A minibinder against a helical face of precorrin-2 dehydrogenase

The surface that this minibinder covers on precorrin-2 dehydrogenase from Actinomycetes is built mostly of helices. Arginines and glutamates lie there among leucines and alanines, and the 70-residue binder meets them with its strands and connecting loops. All structures and effects on binding described here are a computational model's estimates, not measured results.

The target sequence is: MSAPNDHEPGSPAYLAGLLLRNRDVLVVGAGHVAERRLRRLLEVGASVRVVAPEATKAIAALDEEGLVAWRARPFVDDDLDGAWYVIAATDSAEVNAAVASGAEARHTFCVRSDEAFGGSAWTPATYNVQDLTVAVIGNRDPQRSKAVREAIRQSLGDGS

The starting binder is: GKRTRRRVVTYKDDDDRDVLAIYYYDEDTGTTTVYLYYFDDDDDPDDYDAYLKVLVFDPNGNLISAKVYR

Predicted structure:
Amino acid sequence: MSAPNDHEPGSPAYLAGLLLRNRDVLVVGAGHVAERRLRRLLEVGASVRVVAPEATKAIAALDEEGLVAWRARPFVDDDLDGAWYVIAATDSAEVNAAVASGAEARHTFCVRSDEAFGGSAWTPATYNVQDLTVAVIGNRDPQRSKAVREAIRQSLGDGS
Amino acid sequence: GKRTRRRVVTYKDDDDRDVLAIYYYDEDTGTTTVYLYYFDDDDDPDDYDAYLKVLVFDPNGNLISAKVYR
Repeated sequence: MSAPNDHEPGSPAYLAGLLLRNRDVLVVGAGHVAERRLRRLLEVGASVRVVAPEATKAIAALDEEGLVAWRARPFVDDDLDGAWYVIAATDSAEVNAAVASGAEARHTFCVRSDEAFGGSAWTPATYNVQDLTVAVIGNRDPQRSKAVREAIRQSLGDGS
Repeated sequence: GKRTRRRVVTYKDDDDRDVLAIYYYDEDTGTTTVYLYYFDDDDDPDDYDAYLKVLVFDPNGNLISAKVYR
């Protein structure tokens, strides 16, 4: 695929909703990037496994209460077995690449939080309004996507 | 499990913080456990904080347990 900032109409990403309720999702990493990804996964009821040597206080609390299952160790390739969806969210590009490569070998979609074209899925920011979820997925211009998303939000009023 | 019903609500609290509330109603005991996951994510990744409260209510709606993680 050529560079995503060419003159192509719209996003190169195929937009889809994933029904992850009670489906196994692997998150590799447990820092603040991982934390942000967990909000939506918890909301939709995914069965989340987190693998990282250390975790934020919030992730540790979620694990203690059974909302996620945190394994306090480095990622190993076998962790990918059984995952419906994978998020690589460590501060190590090498680990993130290994996660994405292992997911690719298993034909499992993987978001790389550090390098959008190093994985196979994109997860845009969302907000809820009424009984709808709104996201804008663009062509790797997150400031523009955020601006458009906010303009849509203002047009609809928020559902707060 | 089939003895527990789940409900999810999202809202903003009085401090304009995003809240994810997950309710589990236990059909065997009649208790409700509420997980309140608070976010402070106003576009500043360096100022991103989250915390969790866990509240348990008896069948009459009385709070019988509260736990706060900060």

Each candidate carries one swap and is compared with the current lead, which at first is the starting binder.

The first candidate swaps Y to R at position 69, and the predicted effect on binding is strongly unfavorable. Y69, on the fifth strand, lies against target A61, E64 and E65 and hydrogen bonds to E65. Arginine might seem a natural partner for these glutamates, yet the model finds no dependable placement for the variant. Complementary charge apparently cannot replace the ring's packing.

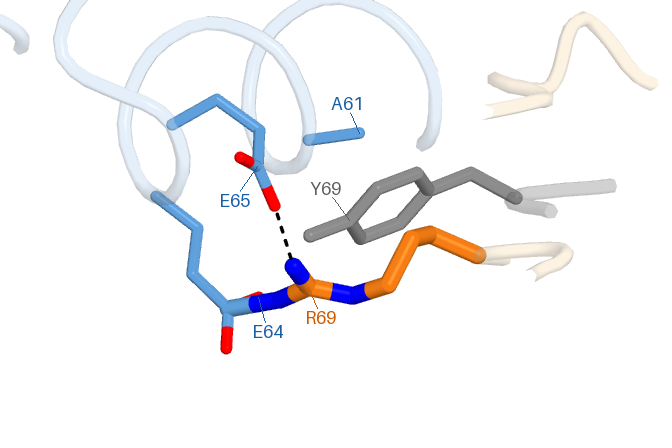
Y to R at position 69 beside target A61, E64 and E65, with the old side chain gray, the new one orange and target residues blue. Only one of the repeated predictions is pictured each time, with dashes for its possible hydrogen bonds; some don't hold up in repeat predictions, and the text doesn't count them.

With F to E at position 39, the modeled interaction loses strength against the current lead. Binder F39 sits in a loop and rests on target R39. Glutamate could in principle pair with that arginine, but the binding geometry becomes uncertain, suggesting that an aromatic face serves better here.

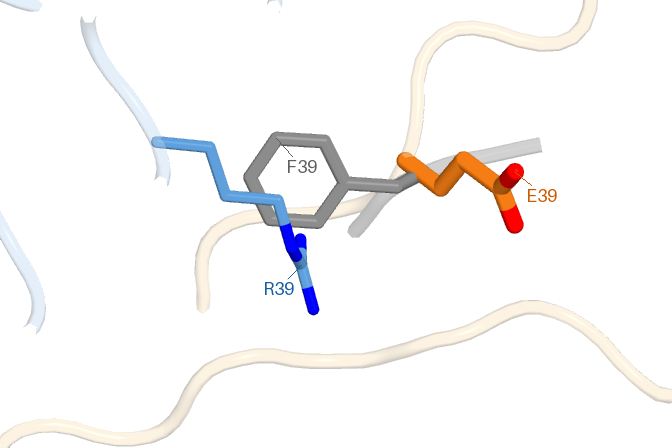
F to E at binder position 39, shown with target R39.

Benchmarked against the current lead, D to K at position 18 ranks far lower for predicted binding. D18, on the second strand, has no persistent contact with the target, and the lysine variant cannot be placed reliably. The contacts do not explain this loss, though reversing a charge may disturb the wider electrostatic balance.

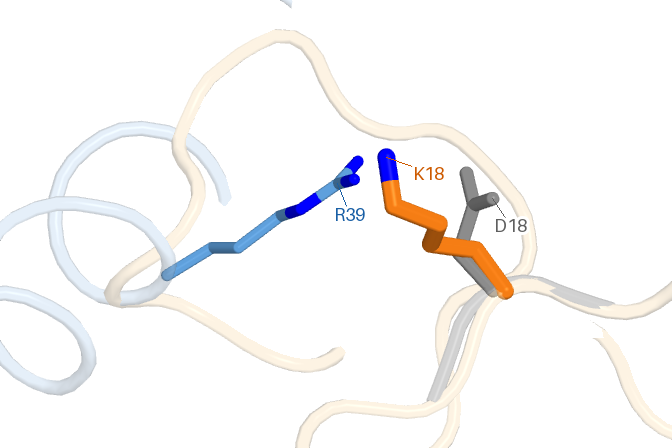
D to K at position 18, with the variant laid onto the current lead's pose near target R39.

With V to Q at position 8, the binder is expected to hold the target less avidly. V8, on the first strand, sits against target E43, whereas glutamine leaves the complex poorly defined. A compact nonpolar group probably fits beside the glutamate's carbon stem better than a flexible amide does.

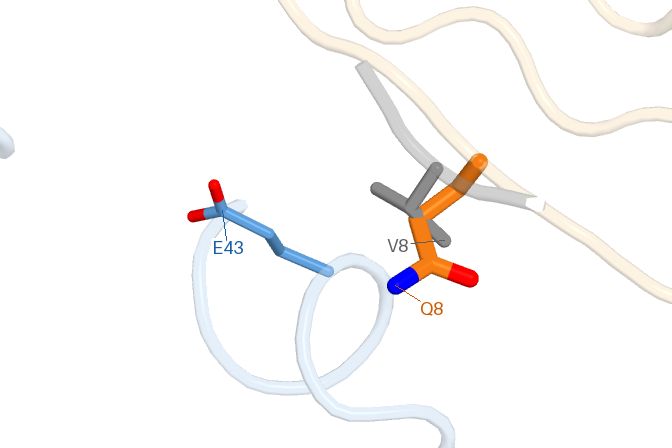
V to Q at position 8, shown with target E43.

When L to F at position 20 is modeled, the complex is destabilized. L20 reaches from the second strand to target L42 and E43. Phenylalanine is also hydrophobic but yields no convincing bound arrangement, so size and shape seem to matter at this site.

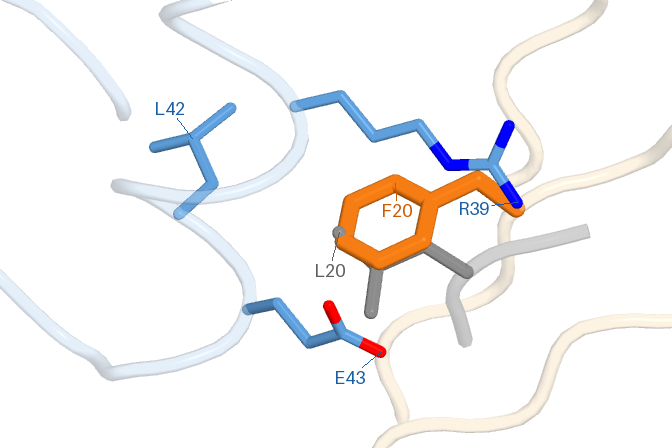
L to F at position 20, shown with target R39, L42 and E43.

After R to Y at position 70, the predicted affinity is about the same. The binder's last residue only grazes target K57, whether it is arginine or tyrosine. It appears too peripheral for the change in chemistry to register, and the starting binder remains the current lead.

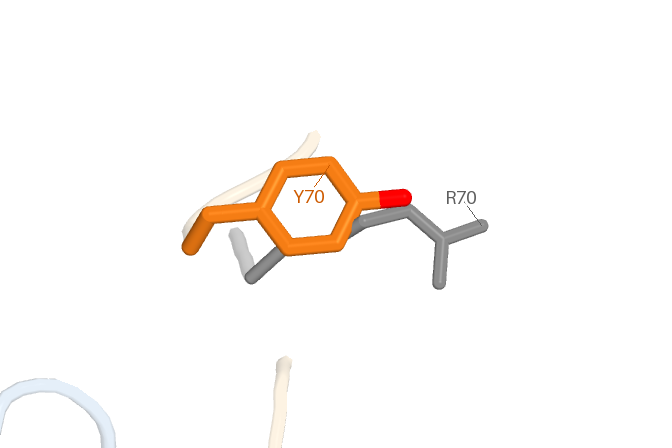
R to Y at position 70, with no target residue near enough to draw.

For L to R at position 20, the computed verdict is strongly unfavorable. Leucine's fit against target L42 and E43 gives way to an unresolved complex. Any attraction to the glutamate is presumably outweighed by the cost of pressing a long, charged side chain against the target's leucine.

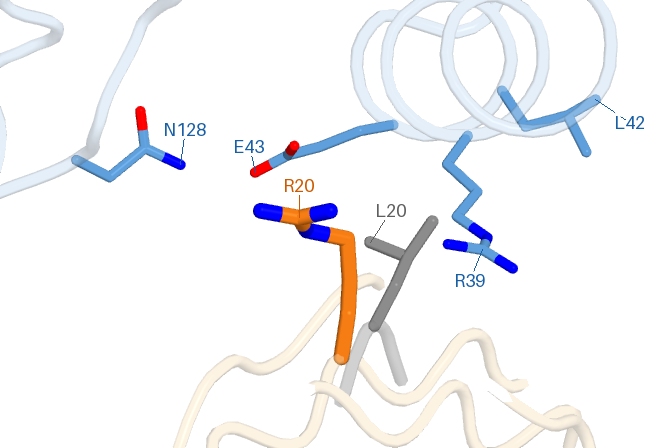
L to R at position 20, shown with target R39, L42, E43 and N128.

The candidate with Y to V at position 48 roughly keeps the predicted binding strength of the current lead. In its loop, Y48 leans on target E35 and R36, while valine makes no lasting contact. The ring therefore seems to contribute little despite touching the target. The swap is not retained.

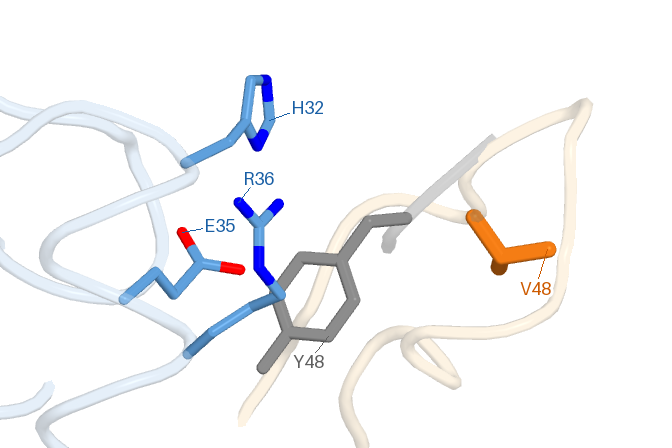
Y to V at position 48, shown with target H32, E35 and R36.

Set against the current lead, F to Y at position 39 ranks higher for predicted binding. Both rings lie on target R39, so the contacts alone do not account for the gain. Tyrosine may preserve the aromatic pairing with arginine while offering an edge better suited to polar surroundings. This candidate becomes the current lead.

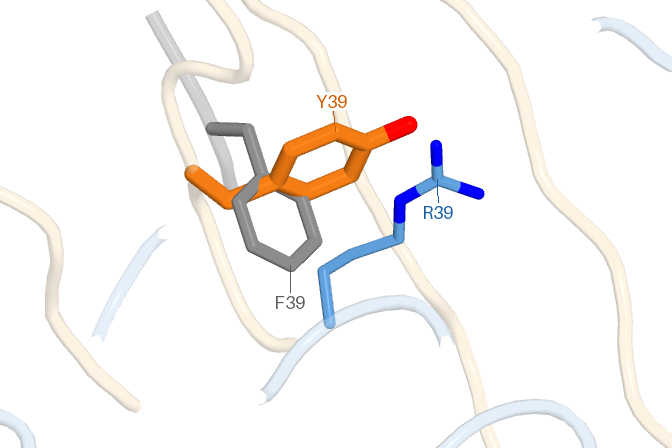
F to Y at binder position 39, shown with target R39.

With V to R at position 8, the binder is predicted to bind far less avidly. Like valine, arginine touches target E43, and it also reaches target G45 and hydrogen bonds to the backbone of target L42. Binder T10 and Y48 gain contacts with target E43 and R36, respectively. However, the new charge lies close to target R21, and binder R6, though relieved of that same neighbor, loses its hydrogen bonds to the backbone of target L42 and E43. Repulsion and rearrangement plausibly cost more than the new contacts return.

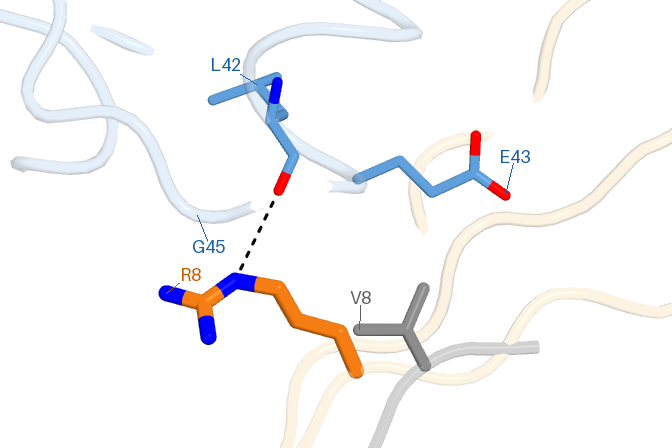
V to R at position 8, shown with target L42, E43 and G45.

Modeling Y to A at position 69 gives a less stable complex. Alanine still touches target A61 but gives up the packing against E64 and E65 and the hydrogen bond to E65. A new contact between binder L52 and target L67 does not make up the difference. Together with the arginine result, this suggests that tyrosine's broad ring and hydroxyl suit this helix.

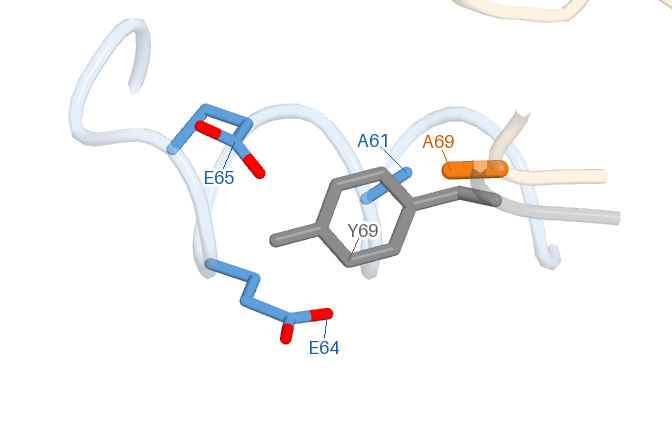
Y to A at position 69, shown with target A61, E64 and E65.

After I to L at position 22, the computed affinity is higher. On the second strand, isoleucine merely brushes target L42, whereas leucine settles against target L67, joined by binder Y24. Binder R5 also takes over hydrogen bonding to the backbone of target L42, while binder R6 loses both its bonds to the target backbone and its proximity to target R21. Moving the side chain's branch point probably lets the strands seat better. The swap joins Y39 in the current lead.

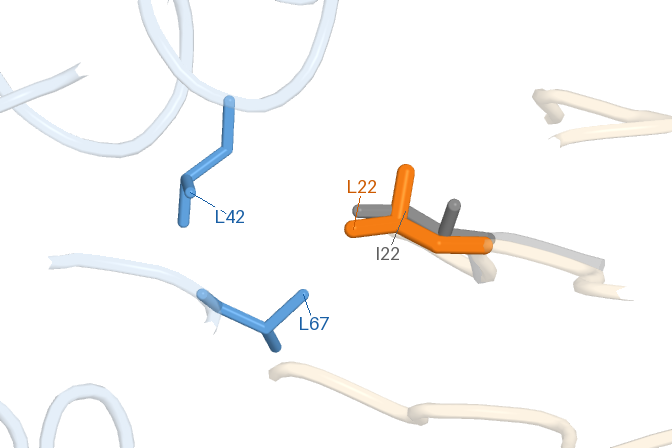
I to L at position 22, shown with target L42 and L67.

The swap of Y to L at position 37 is judged unfavorable for predicted binding. From the third strand, Y37 spans target R39, L42 and L62, of which leucine reaches only L62. Binder D41 also loses its salt bridge to target R39, although binder K67 gains one to target E64. The ring seems to bridge the target's helices in a way leucine cannot.

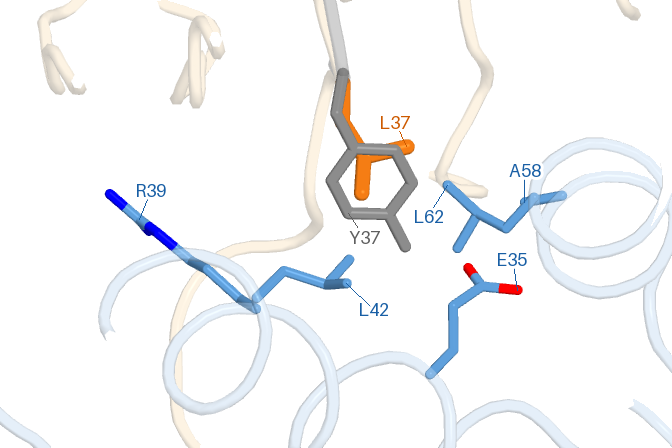
Y to L at position 37, shown with target E35, R39, L42, A58 and L62.

With R to A at position 70, the modeled interaction is about as strong as that of the current lead. Either residue scarcely reaches target K57, consistent with a tolerant chain end. Binder A50 loses its contacts with target E35 without an evident net penalty. R70 stays.

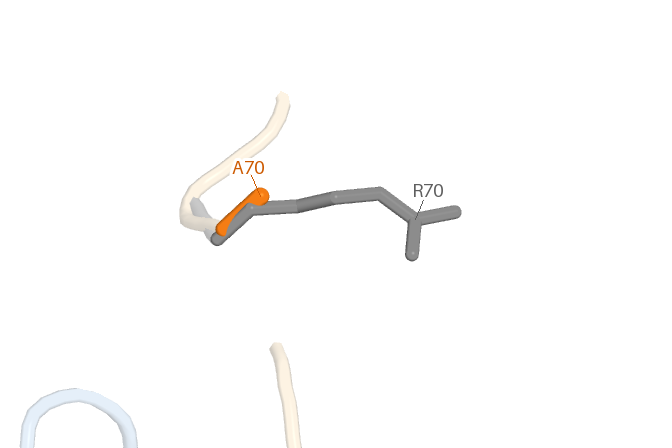
R to A at position 70, with no target residue near enough to draw.

Compared with the current lead, L to D at position 20 ranks far lower for predicted binding. L20 now nestles among target R39, L42 and E43, and with aspartate no trustworthy complex emerges. A short carboxylate would sacrifice nonpolar packing and could repel the target's glutamate. Charge of either sign fares worse here than the larger hydrophobic ring.

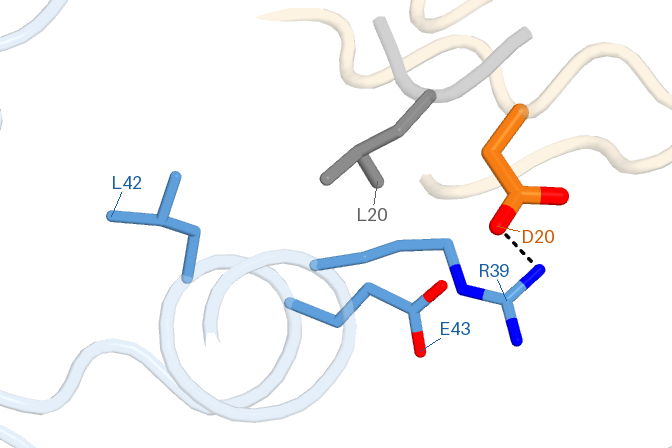
L to D at position 20, shown with target R39, L42 and E43.

With D to A at position 43, the model has the binder holding the target more avidly. This loop aspartate hardly engages target R36, despite their opposite charges. With alanine, the backbones of binder residues 43 and 41 both hydrogen bond to that arginine, and binder P45 rests on target H32 and R36. Removing a charge from this very acidic loop may allow it to fold closer to the helix. The swap is carried into the current lead.

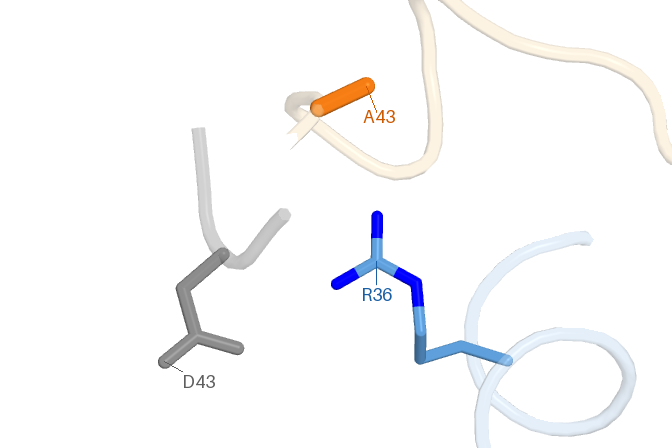
D to A at position 43, with the previous binder laid onto the new pose beside target R36.

When A to S at position 50 is modeled, the complex loses stability. A50, in a loop, lies against target E35 and hydrogen bonds to it through the backbone. Serine also bonds to that glutamate, as binder Y37 now does, but alanine's packing is gone. Binder L20 and Y37 lose contact with target L42, and binder P45 with target R36. The polar gains appear to come at the expense of close fit.

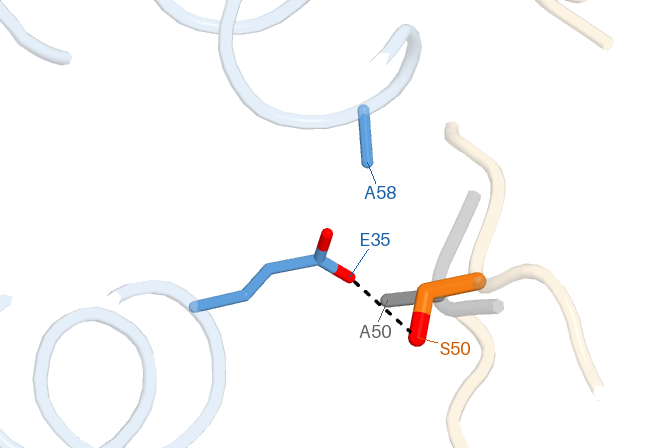
A to S at position 50, shown with target E35 and A58.

After Y to H at position 35, the predicted affinity is much lower. Binder Y35, on the third strand, covers target E65 and L67, while the histidine variant has no clearly defined position on the target. Its smaller, more polar ring is probably a poor cover for the leucine.

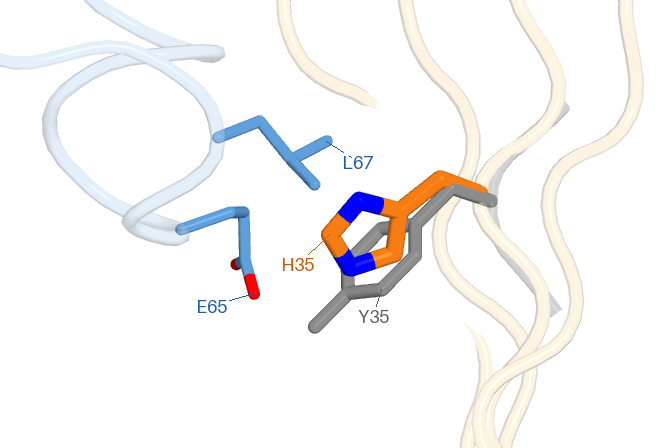
Y to H at position 35, with the variant laid onto the current lead's pose beside target E65 and L67.

Y to L at position 37 is evaluated on the current lead that now includes A43, and the prediction is unfavorable. Of tyrosine's target partners R39, L42 and L62, leucine this time keeps only R39, and binder L20 loses its hold on target L42. The surviving contact differs between backgrounds, but in both leucine appears too small to span the site.

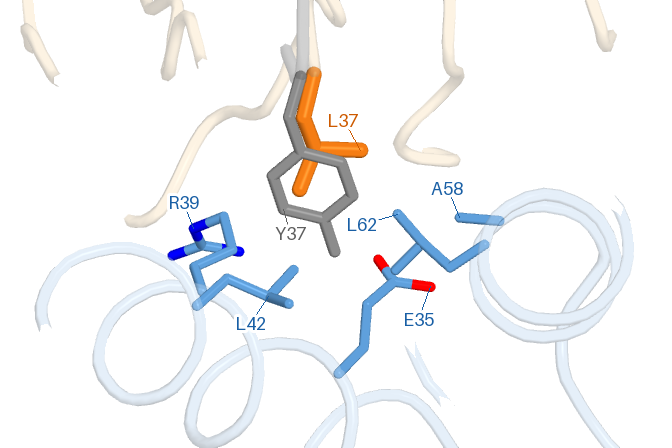
Y to L at position 37 in the binder carrying A43, shown with target E35, R39, L42, A58 and L62.

The best design overall combines F to Y at position 39, I to L at position 22 and D to A at position 43. It ranks far above the starting binder for predicted binding, and its interface is modeled with confidence.

Its sequence is: GKRTRRRVVTYKDDDDRDVLALYYYDEDTGTTTVYLYYYDDDADPDDYDAYLKVLVFDPNGNLISAKVYR

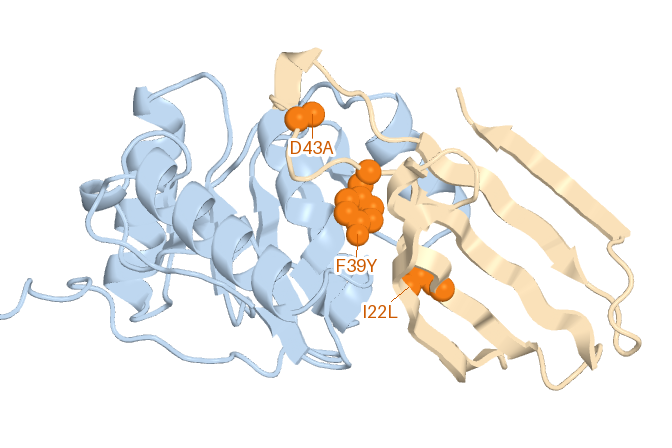
The whole final complex, with the target pale blue, the binder pale orange and the side chains that differ from the start as orange spheres.

Against this target, the predictions favor a binder that lays nonpolar and aromatic side chains across the leucines and the charged residues around them. On the strands, that means a compact valine at position 8 against target E43, leucine at 20 against target R39, L42 and E43, and leucine at 22 against target L67. Tyrosine is preferred at 35 over target E65 and L67, at 37 across target R39, L42 and L62, and at 69 along target A61, E64 and E65. In the loops, the predictions favor tyrosine at 39 on target R39, and alanines at 43 and 50, whose backbones bond to target R36 and E35, respectively. Positions 48 and 70 tolerate the swaps examined.

The predictions disfavor replacing the packing residues at binder positions 8, 20, 39 and 69 with charged ones, even when an opposite charge lies nearby, and they disfavor reversing the charge of binder D18. They also argue against extra bulk at 20, added polarity at 8 or 50, and smaller side chains at 35, 37 or 69. On this highly charged surface, close fit appears a better guide to predicted binding than simple charge matching.